# Designing a minibinder for A7UA95

A tryptophan projects from a helix of the target, UniProt protein A7UA95, beside two phenylalanines. Our 95-residue minibinder lays its second and third helices across this patch and the neighboring helical surface. All structures and binding changes here are computed, not measured.

Target sequence: ASLSLLSISDLVPDLQFIFFWMSNAIEILYFIQQKSPAYMQTIELMDDKAGSKESLLSATISANEEAMTILEEVIMYTFQQCVYYITKTLYVVLPGLLDCNPFGTEPSSEQCRRAAGVCVCAVCVMPEAVRRVVSVFQTTSDLLQQYQVHSEIQSQMFAYLFFFTNVSLFNQLIDKGPARGWFQRSRVLQIQASVKILLDWAKGAGHNHLAQKFFAKFCSTVTILASPPQQLSQMSWKALCAEHPSLKPVQLHRILTQYQLMAELGPLPIWQPSSEDEAYIYRTVDLLESFENH

Starting design: SLRKRAEELIRKAQELLEKVEELIREAEEKGAPEEVEELLKEAEELAQAAKFLARFALIALERGDPELARLLLEAAKILLDLAEELIKEAERLLE

Backbone model:
């Protein structure tokens, strides 16, 4: 449907508009927050000849609190609008990370091809599918910087984008992976390489901690699936849970089941859930993640 | 309508800003206490913010977002009402 028209560049005019508004609302909120103590001091120093000092203090406090509450709502509303447009694009481009081959990619531009004997640029050698994802993150970063959006809001936005990426990729892998052959070892290694390109972008952009926190479930899944069979088969269920706390028991169990099948390690279960977790490994309601934030 | 409300708030903000300019000049001529000038500076900043928010509400309406426009106008009115109260107090302190 509209998927053929969705690229981040097509949405830039709407995003520029929303970021402009959000940035201005933040500046007004900041003005009220930073000036409120000064207003109060000015009023407190006034000569209370007409007895109006207490009334003016009360009105100022009430107005500032009400205005700040409403401006926070405006900021949240515009933040959600930005996220809506960005994630609409991410939803379309993220599945390509699961199907692409980063190992066989030639330089993607004439400039990089002519310079290939001298240096290799990560952007120029990445698969088109990975480039589309990185482009969404980079364009978002560029817009946030262009409009000088407060750093806390920038962090919240990237936290959500990594969360969205995590949920989207994890759910697709679990749901469609068996039919698509995504659990085959060669495919998993390709997925791991593609994910590393995005993580390298996050590190270079100063968002490494956010990616590690909010993209953890998919990264853990890929780490497990990419593990050599001799190493993974020697790890206990308890050790795997400790190493991968982002995975729920049902999720870990499903991943290990797929690993055992694809690595041809026989039909007998290798990893025995702890008695504590045994009740939870078949909770299919917990298998897929929700896109809703907590 | 929300458009009519936005235009009224913009007009009110412009009126208050003109009044603040007159009162600042009056305060300087009379050698008024520093507190009067600070009240007037705060009122000016609040009225400018209110005008800015009301103008963005008009833009939100042009883009088909009346919910955002309503929030912006609500904030604009609160700031403008406070600005008006600061102006009244400054007037009282001048005479």
């Amino acid at each position: 449907a509209s998927l053929s028209l969705l690229s981040i560049s097509d949405l830039v005019p709407d995003l520029q508009f929303i970021f402009f508004w959000m940035s201005n609302a933040i500046e007004i909120l900041y003005f009220i927050q930073q000036k409120s103590p000064a207003y109060m001091q000015t009023i407190e120093l006034m000569d209370d000849k007409a007895g109006s000092k207490e009334s003016l203090l009360s009105a100022t406090i009430s107005a500032n609190e009400e205005a700040m509450t409403i401006l926070e709502e405006v900021i949240m509303y515009t933040f959600q609008q930005c996220v809506y447009y960005i994630t609409k694009t991410l939803y379309v481009v993220l599945p390509g990370l699961l199907d692409c081959n980063p190992f066989g990619t030639e330089p993607s531009s004439e400039q990089c091809r002519r310079a290939a004997g001298v240096c290799v640029c990560a952007v120029c050698v990445m698969p088109e599918a990975v480039r589309r994802v990185v482009s969404v993150f980079q364009t978002t970063s560029d817009l946030l910087q262009q409009y000088q959006v407060h750093s806390e809001i920038q962090s919240q936005m990237f936290a959500y984008l990594f969360f969205f990426t995590n949920v989207s990729l994890f759910n697709q892998l679990i749901d469609k992976g068996p039919a698509r052959g995504w659990f085959q070892r060669s495919r998993v290694l390709q997925i791991q390489a593609s994910v590393k390109i995005l993580l390298d972008w996050a590190k270079g952009a100063g968002h490494n901690h956010l990616a590690q926190k909010f993209f953890a479930k998919f990264c853990s899944t890929v780490t497990i699936l990419a593990s050599p069979p001799q190493q993974l088969s020697q790890m206990s269920w308890k050790a795997l849970c400790a190493e991968h706390p982002s995975l729920k028991p049902v999720q870990l169990h499903r991943i290990l089941t797929q690993y055992q099948l694809m690595a041809e390690l026989g039909p007998l279960p290798i990893w025995q859930p702890s008695s504590e977790d045994e009740a939870y490994i078949y909770r299919t309601v917990d298998l897929l993640e929700s896109f809703e934030n907590h | 309508s929300l458009r009519k409300r936005a235009e009224e708030l913009i007009r009110k903000a412009q009126e208050l800003l003109e009044k603040v300019e007159e009162l600042i000049r009056e305060a300087e001529e009379k050698g008024a206490p520093e507190e009067v000038e600070e009240l007037l500076k705060e009122a000016e900043e609040l009225a400018q913010a209110a005008k800015f928010l009301a103008r963005f509400a008009l833009i939100a309406l042009e883009r088909g977002d009346p919910e955002l426009a309503r929030l912006l106008l609500e904030a604009a009115k609160i700031l403008l009402d406070l600005a008006e109260e600061l102006i009244k107090e400054a007037e009282r302190l001048l005479e």

Each round tests swaps on the working design, the best so far. Residues belong to the binder unless marked as the target's.

## Round 1

Problem: Leucine in place of Phe56, with isoleucine in place of Leu82, improves predicted binding. Agree or disagree?

Solution: Agree; both swaps carry forward. On helix 2, Leu56 keeps the ring's contacts with target Phe20, Trp21 and Asn24 and adds a backbone hydrogen bond to that tryptophan, perhaps because a smaller side chain sits closer. On helix 3, Ile82 trades target Thr60 for target Tyr39 and Asn64. This round alone cannot divide the credit.

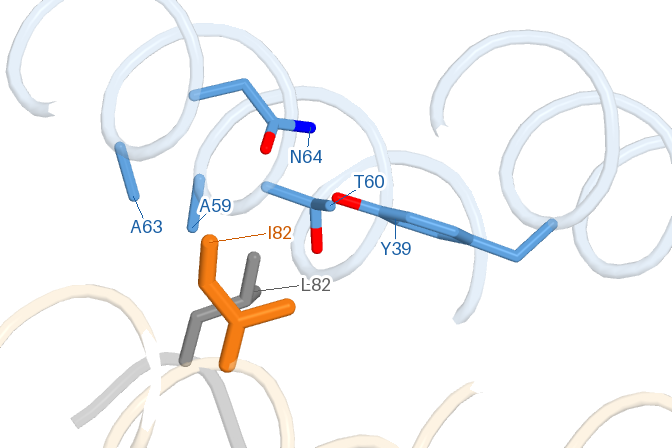
Isoleucine (orange) in place of Leu82 (gray), with target residues including Tyr39, Thr60 and Asn64 in blue. Dashes in these pictures mark polar contacts in a single prediction; the text counts only contacts that most of the models share.

## Round 2

Problem: Make a call on methionine in place of Ile82: keep, cut, or indifferent?

Solution: Cut; predicted binding worsens. Met82 still meets target Ala63 and Asn64 but loses target Tyr39. Its flexible chain may fill this space less snugly.

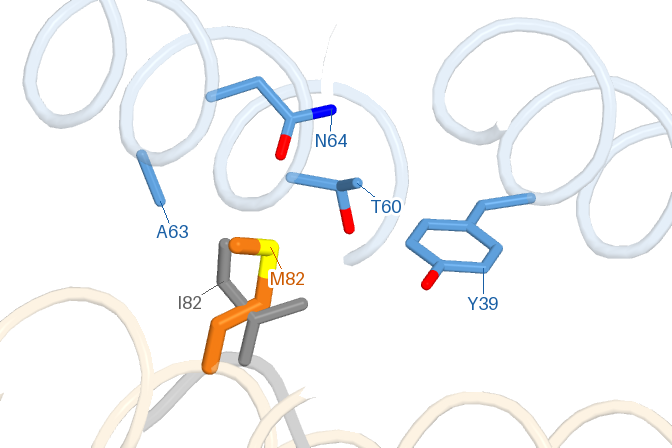
Methionine in place of Ile82, near target Tyr39, Ala63 and Asn64.

## Round 3

Problem: With arginine in place of Glu45 and isoleucine in place of Ala75, does binding go down?

Solution: Yes, it is predicted to drop sharply, though the complex is too uncertain to show new contacts. Glu45 forms a salt bridge with target Lys35, which arginine could repel. Ala75 lies against target Ile70 and Leu71, where isoleucine may not fit. Either could be responsible.

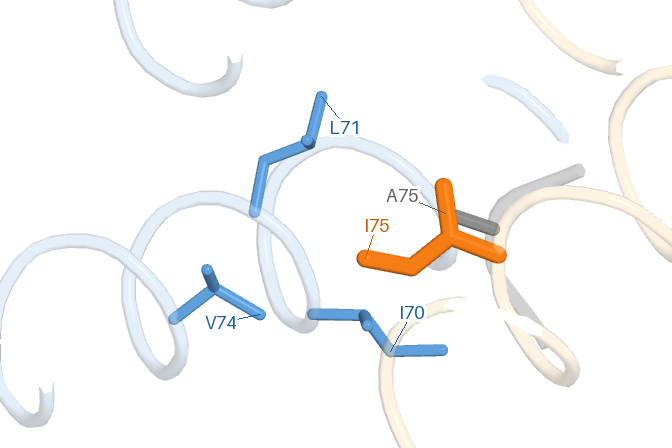
Isoleucine in place of Ala75, near target Ile70, Leu71 and Val74.

## Round 4

Problem: Leucine in place of Ile82, with arginine in place of Glu85, beats the working design. Agree or disagree?

Solution: Agree; modelled binding improves, and both swaps stay. Leu82 leaves target Tyr39 and Asn64 to rest on target Thr60 and Ala63. Glu85 only grazes target Leu56, whereas the longer Arg85 hydrogen-bonds to target Ser55 and touches target Ala59. The gain could come from either change.

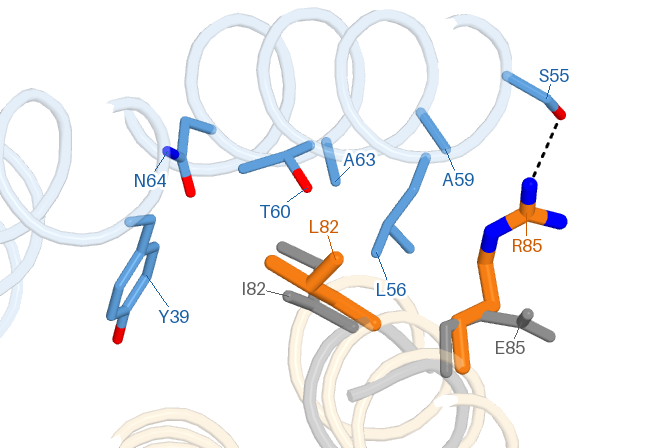
Leucine in place of Ile82 and arginine in place of Glu85, near target Ser55, Ala59, Thr60 and Ala63.

## Round 5

Problem: What is your call on tryptophan in place of Arg63 plus glutamate in place of Arg85: keep, cut, or indifferent?

Solution: Indifferent; predicted binding is about level, so the working design stands. At the end of helix 2, Trp63 replaces a salt bridge to target Asp14 with a hydrogen bond and reaches target Ile18. Glu85 gives up the bond to target Ser55.

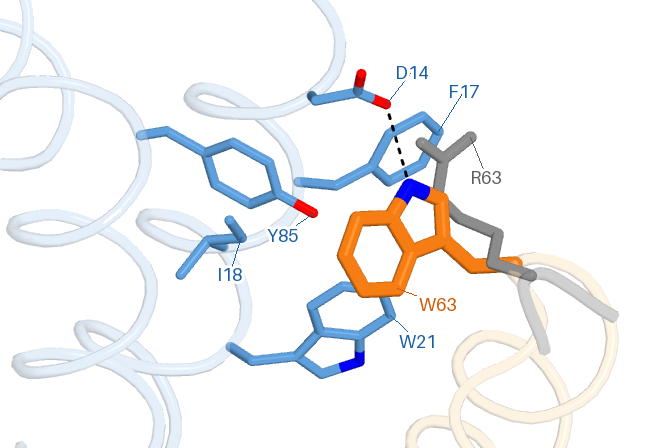
Tryptophan in place of Arg63, near target Asp14, Phe17, Ile18 and Trp21.

## Round 6

Problem: If we introduce only tryptophan in place of Arg63, does binding fall?

Solution: Yes, computed binding falls steeply. The salt bridge to target Asp14 again disappears, and Leu56 loses its packing and backbone bond with target Trp21. A neutral ring may substitute poorly for arginine's charge, but the cost depends on context: the contacts do not clearly explain why Glu85 offsets it in round 5.

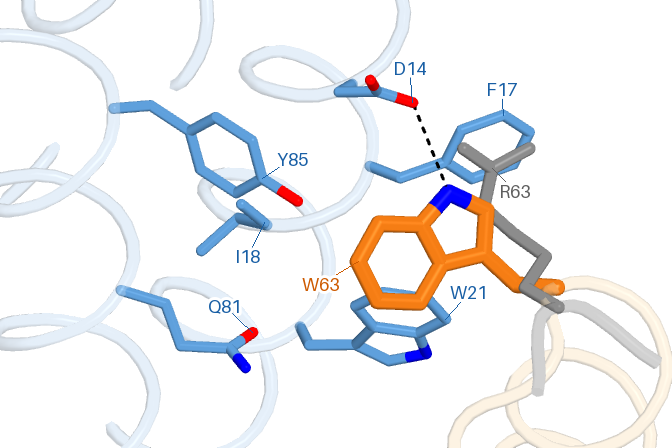
Tryptophan in place of Arg63, near target Asp14, Phe17, Trp21 and Gln81.

## Round 7

Problem: Methionine in place of Leu72, isoleucine in place of Leu79 and glutamate in place of Arg85 make a better binder. Agree or disagree?

Solution: Disagree; predicted binding is slightly worse. On helix 3, Met72 keeps target Val74 and adds target Trp21, while Ile79 retains target Ile32 and Ala67. The hydrogen bonds from Arg85 to target Ser55 and Leu56 to target Trp21 vanish. No single swap can be blamed.

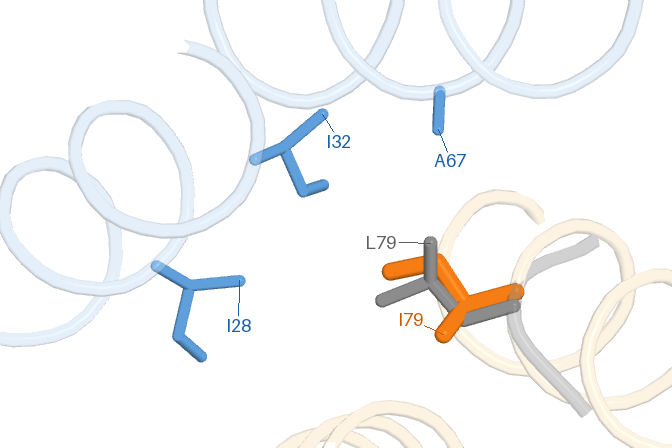
Isoleucine in place of Leu79, near target Ile28, Ile32 and Ala67.

## Round 8

Problem: Phenylalanine in place of Leu68, with glutamate in place of Arg85: keep, cut, or indifferent?

Solution: Cut; modelled binding is far worse, and the binder cannot be placed reliably. Leu68 nestles among target Trp21, Val74 and Tyr77, where a rigid ring may be too bulky. Glu85 appears elsewhere without such damage, so suspicion falls on Phe68.

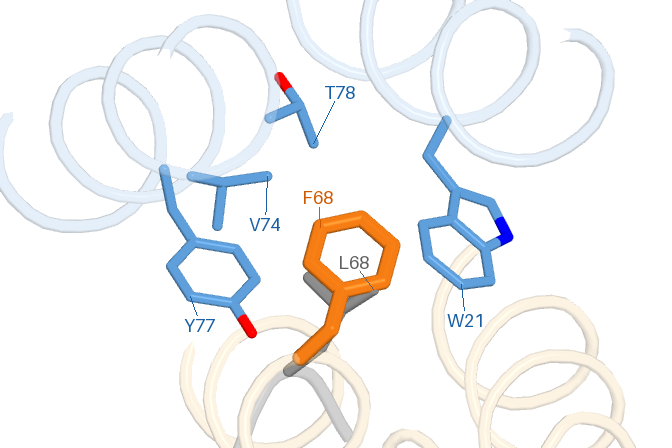
Phenylalanine in place of Leu68, near target Trp21, Val74, Tyr77 and Thr78.

## Round 9

Problem: With lysine in place of Glu74 and phenylalanine in place of Leu82, does binding weaken?

Solution: Yes, the predicted loss is large. Lys74 leans on target Ile70, which glutamate merely brushes, and Phe82 adds target Tyr39. Yet distant hydrogen bonds break, from Leu56 to target Trp21 and Asp65 to target Gln81. The ring might shift the binder, though lysine could also contribute.

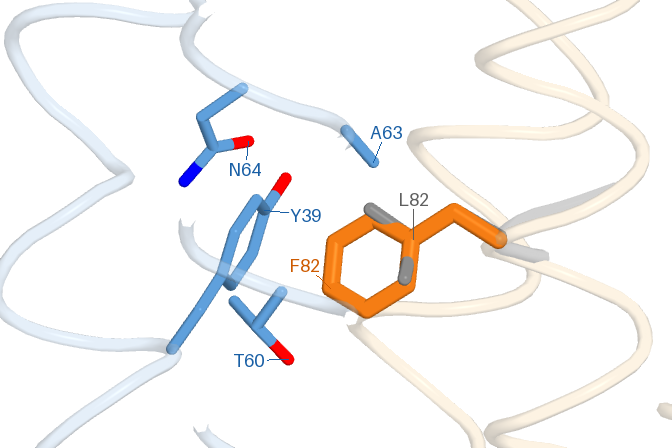
Phenylalanine in place of Leu82, near target Tyr39, Thr60 and Ala63.

## Round 10

Problem: Tyrosine in place of Phe52, with glutamate in place of Arg85, outperforms the working design. Agree or disagree?

Solution: Agree; predicted binding improves slightly, and both swaps carry forward. On helix 2, Tyr52 preserves ring contacts with target Asn24 and Ile28 and adds a hydrogen bond to the asparagine. That may outweigh losing Arg85's bond to target Ser55.

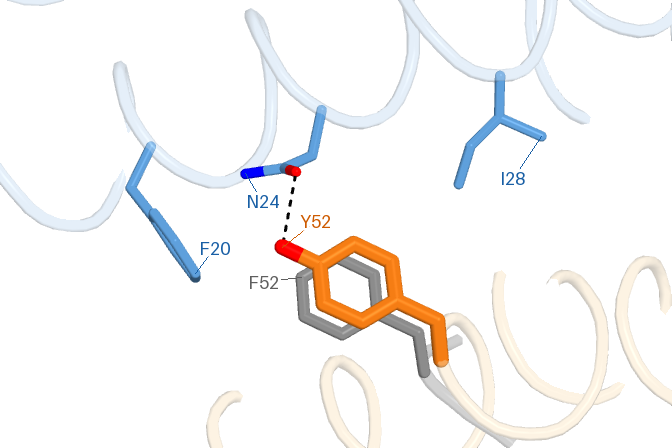
Tyrosine in place of Phe52, near target Phe20, Asn24 and Ile28.

## Round 11

Problem: Make a call on tyrosine in place of Glu45 plus phenylalanine in place of Tyr52: keep, cut, or indifferent?

Solution: Cut; computed binding worsens. Tyr45 still touches target Phe31 but forfeits the salt bridge to target Lys35 and hydrogen bond to target Tyr39. Phe52 loses the bond to target Asn24. Both sets of polar losses plausibly contribute.

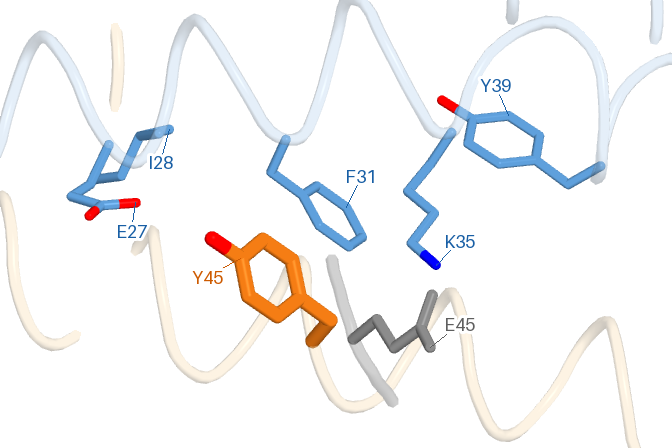
Tyrosine in place of Glu45, near target Phe31, Lys35 and Tyr39.

## Round 12

Problem: If we put tryptophan in place of Tyr52, does binding go down?

Solution: No, it is predicted to hold roughly steady, and Tyr52 stays. Trp52 likewise covers target Asn24 and Ile28 and hydrogen-bonds to the asparagine, suggesting that either polar aromatic serves.

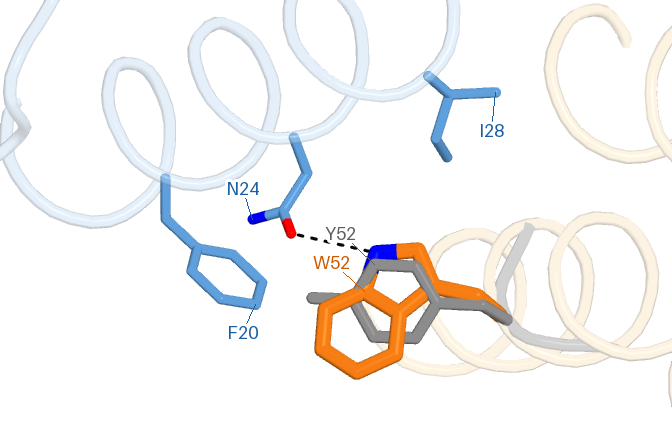
Tryptophan in place of Tyr52, near target Phe20, Asn24 and Ile28.

## Round 13

Problem: Phenylalanine in place of Tyr52, by itself, makes a better binder. Agree or disagree?

Solution: Disagree; modelled binding slips slightly. Phe52 still touches target Asn24 but loses that hydrogen bond and contact with target Ile28. This isolates a small benefit from tyrosine's hydroxyl.

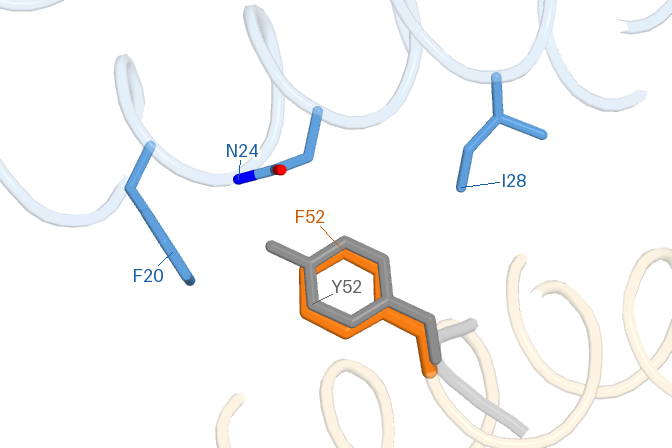
Phenylalanine in place of Tyr52, near target Phe20, Asn24 and Ile28.

## Round 14

Problem: Phenylalanine in place of Tyr52, with tryptophan in place of Ile59: keep, cut, or indifferent?

Solution: Indifferent; predicted binding hardly moves, so neither swap is adopted. Phe52 again lacks the bond to target Asn24. On helix 2, Trp59 keeps target Phe20 and Trp21 but loses target Phe17. Its broad ring may offset Phe52's small cost.

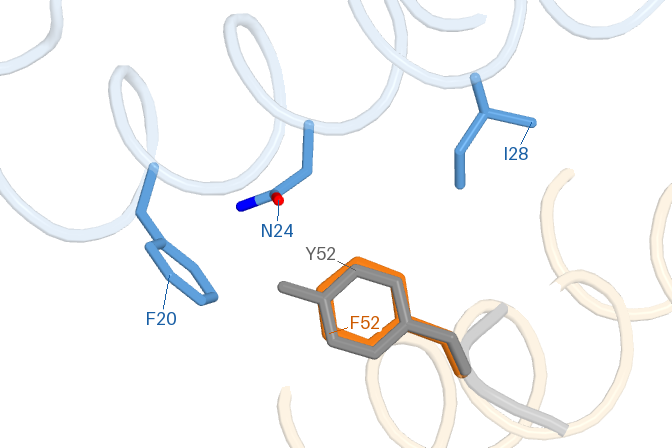
Phenylalanine in place of Tyr52, beside target Phe20, Asn24 and Ile28.

## What this target wants

The best design comes from round 10: SLRKRAEELIRKAQELLEKVEELIREAEEKGAPEEVEELLKEAEELAQAAKYLARLALIALERGDPELARLLLEAAKILLDLAEELIKEAERLLE

Its modelled interface is confident, and its predicted binding is far better than the starting design's. Only two swaps remain: tyrosine in place of Phe52 and leucine in place of Phe56. The round 13 variant carries only the latter and trails slightly, so Leu56 appears to supply most of the gain.

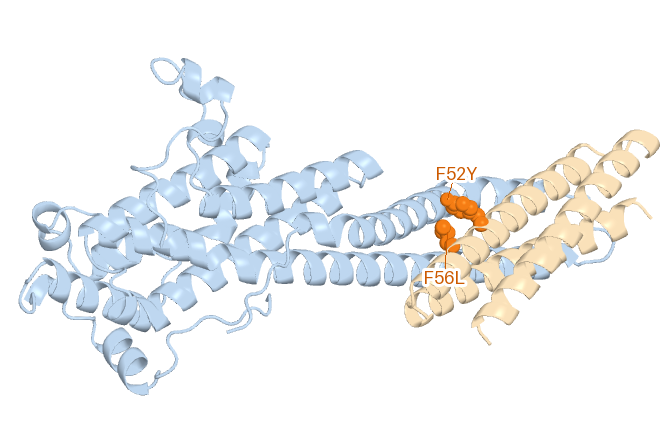
The final complex, with the target pale blue, the binder pale orange and side chains that differ from the start as orange spheres.

The predictions favor aliphatic side chains around target Trp21: leucine at binder positions 56 and 68, and isoleucine at 59, where tryptophan also seems tolerated. They favor a hydrogen-bonding aromatic at 52 facing target Asn24, and complementary charges, with Glu45 against target Lys35 and Arg63 against target Asp14. Along helix 3, the best model retains small Ala75 and leucines at 72, 79 and 82, while position 85 accepts glutamate or arginine.

The predictions argue against phenylalanine at 56, methionine at 82, and tryptophan at 63 alongside Arg85. Replacing Glu45, enlarging Ala75 and putting phenylalanine at 68 or 82 also look risky, although each is tested only together with another swap.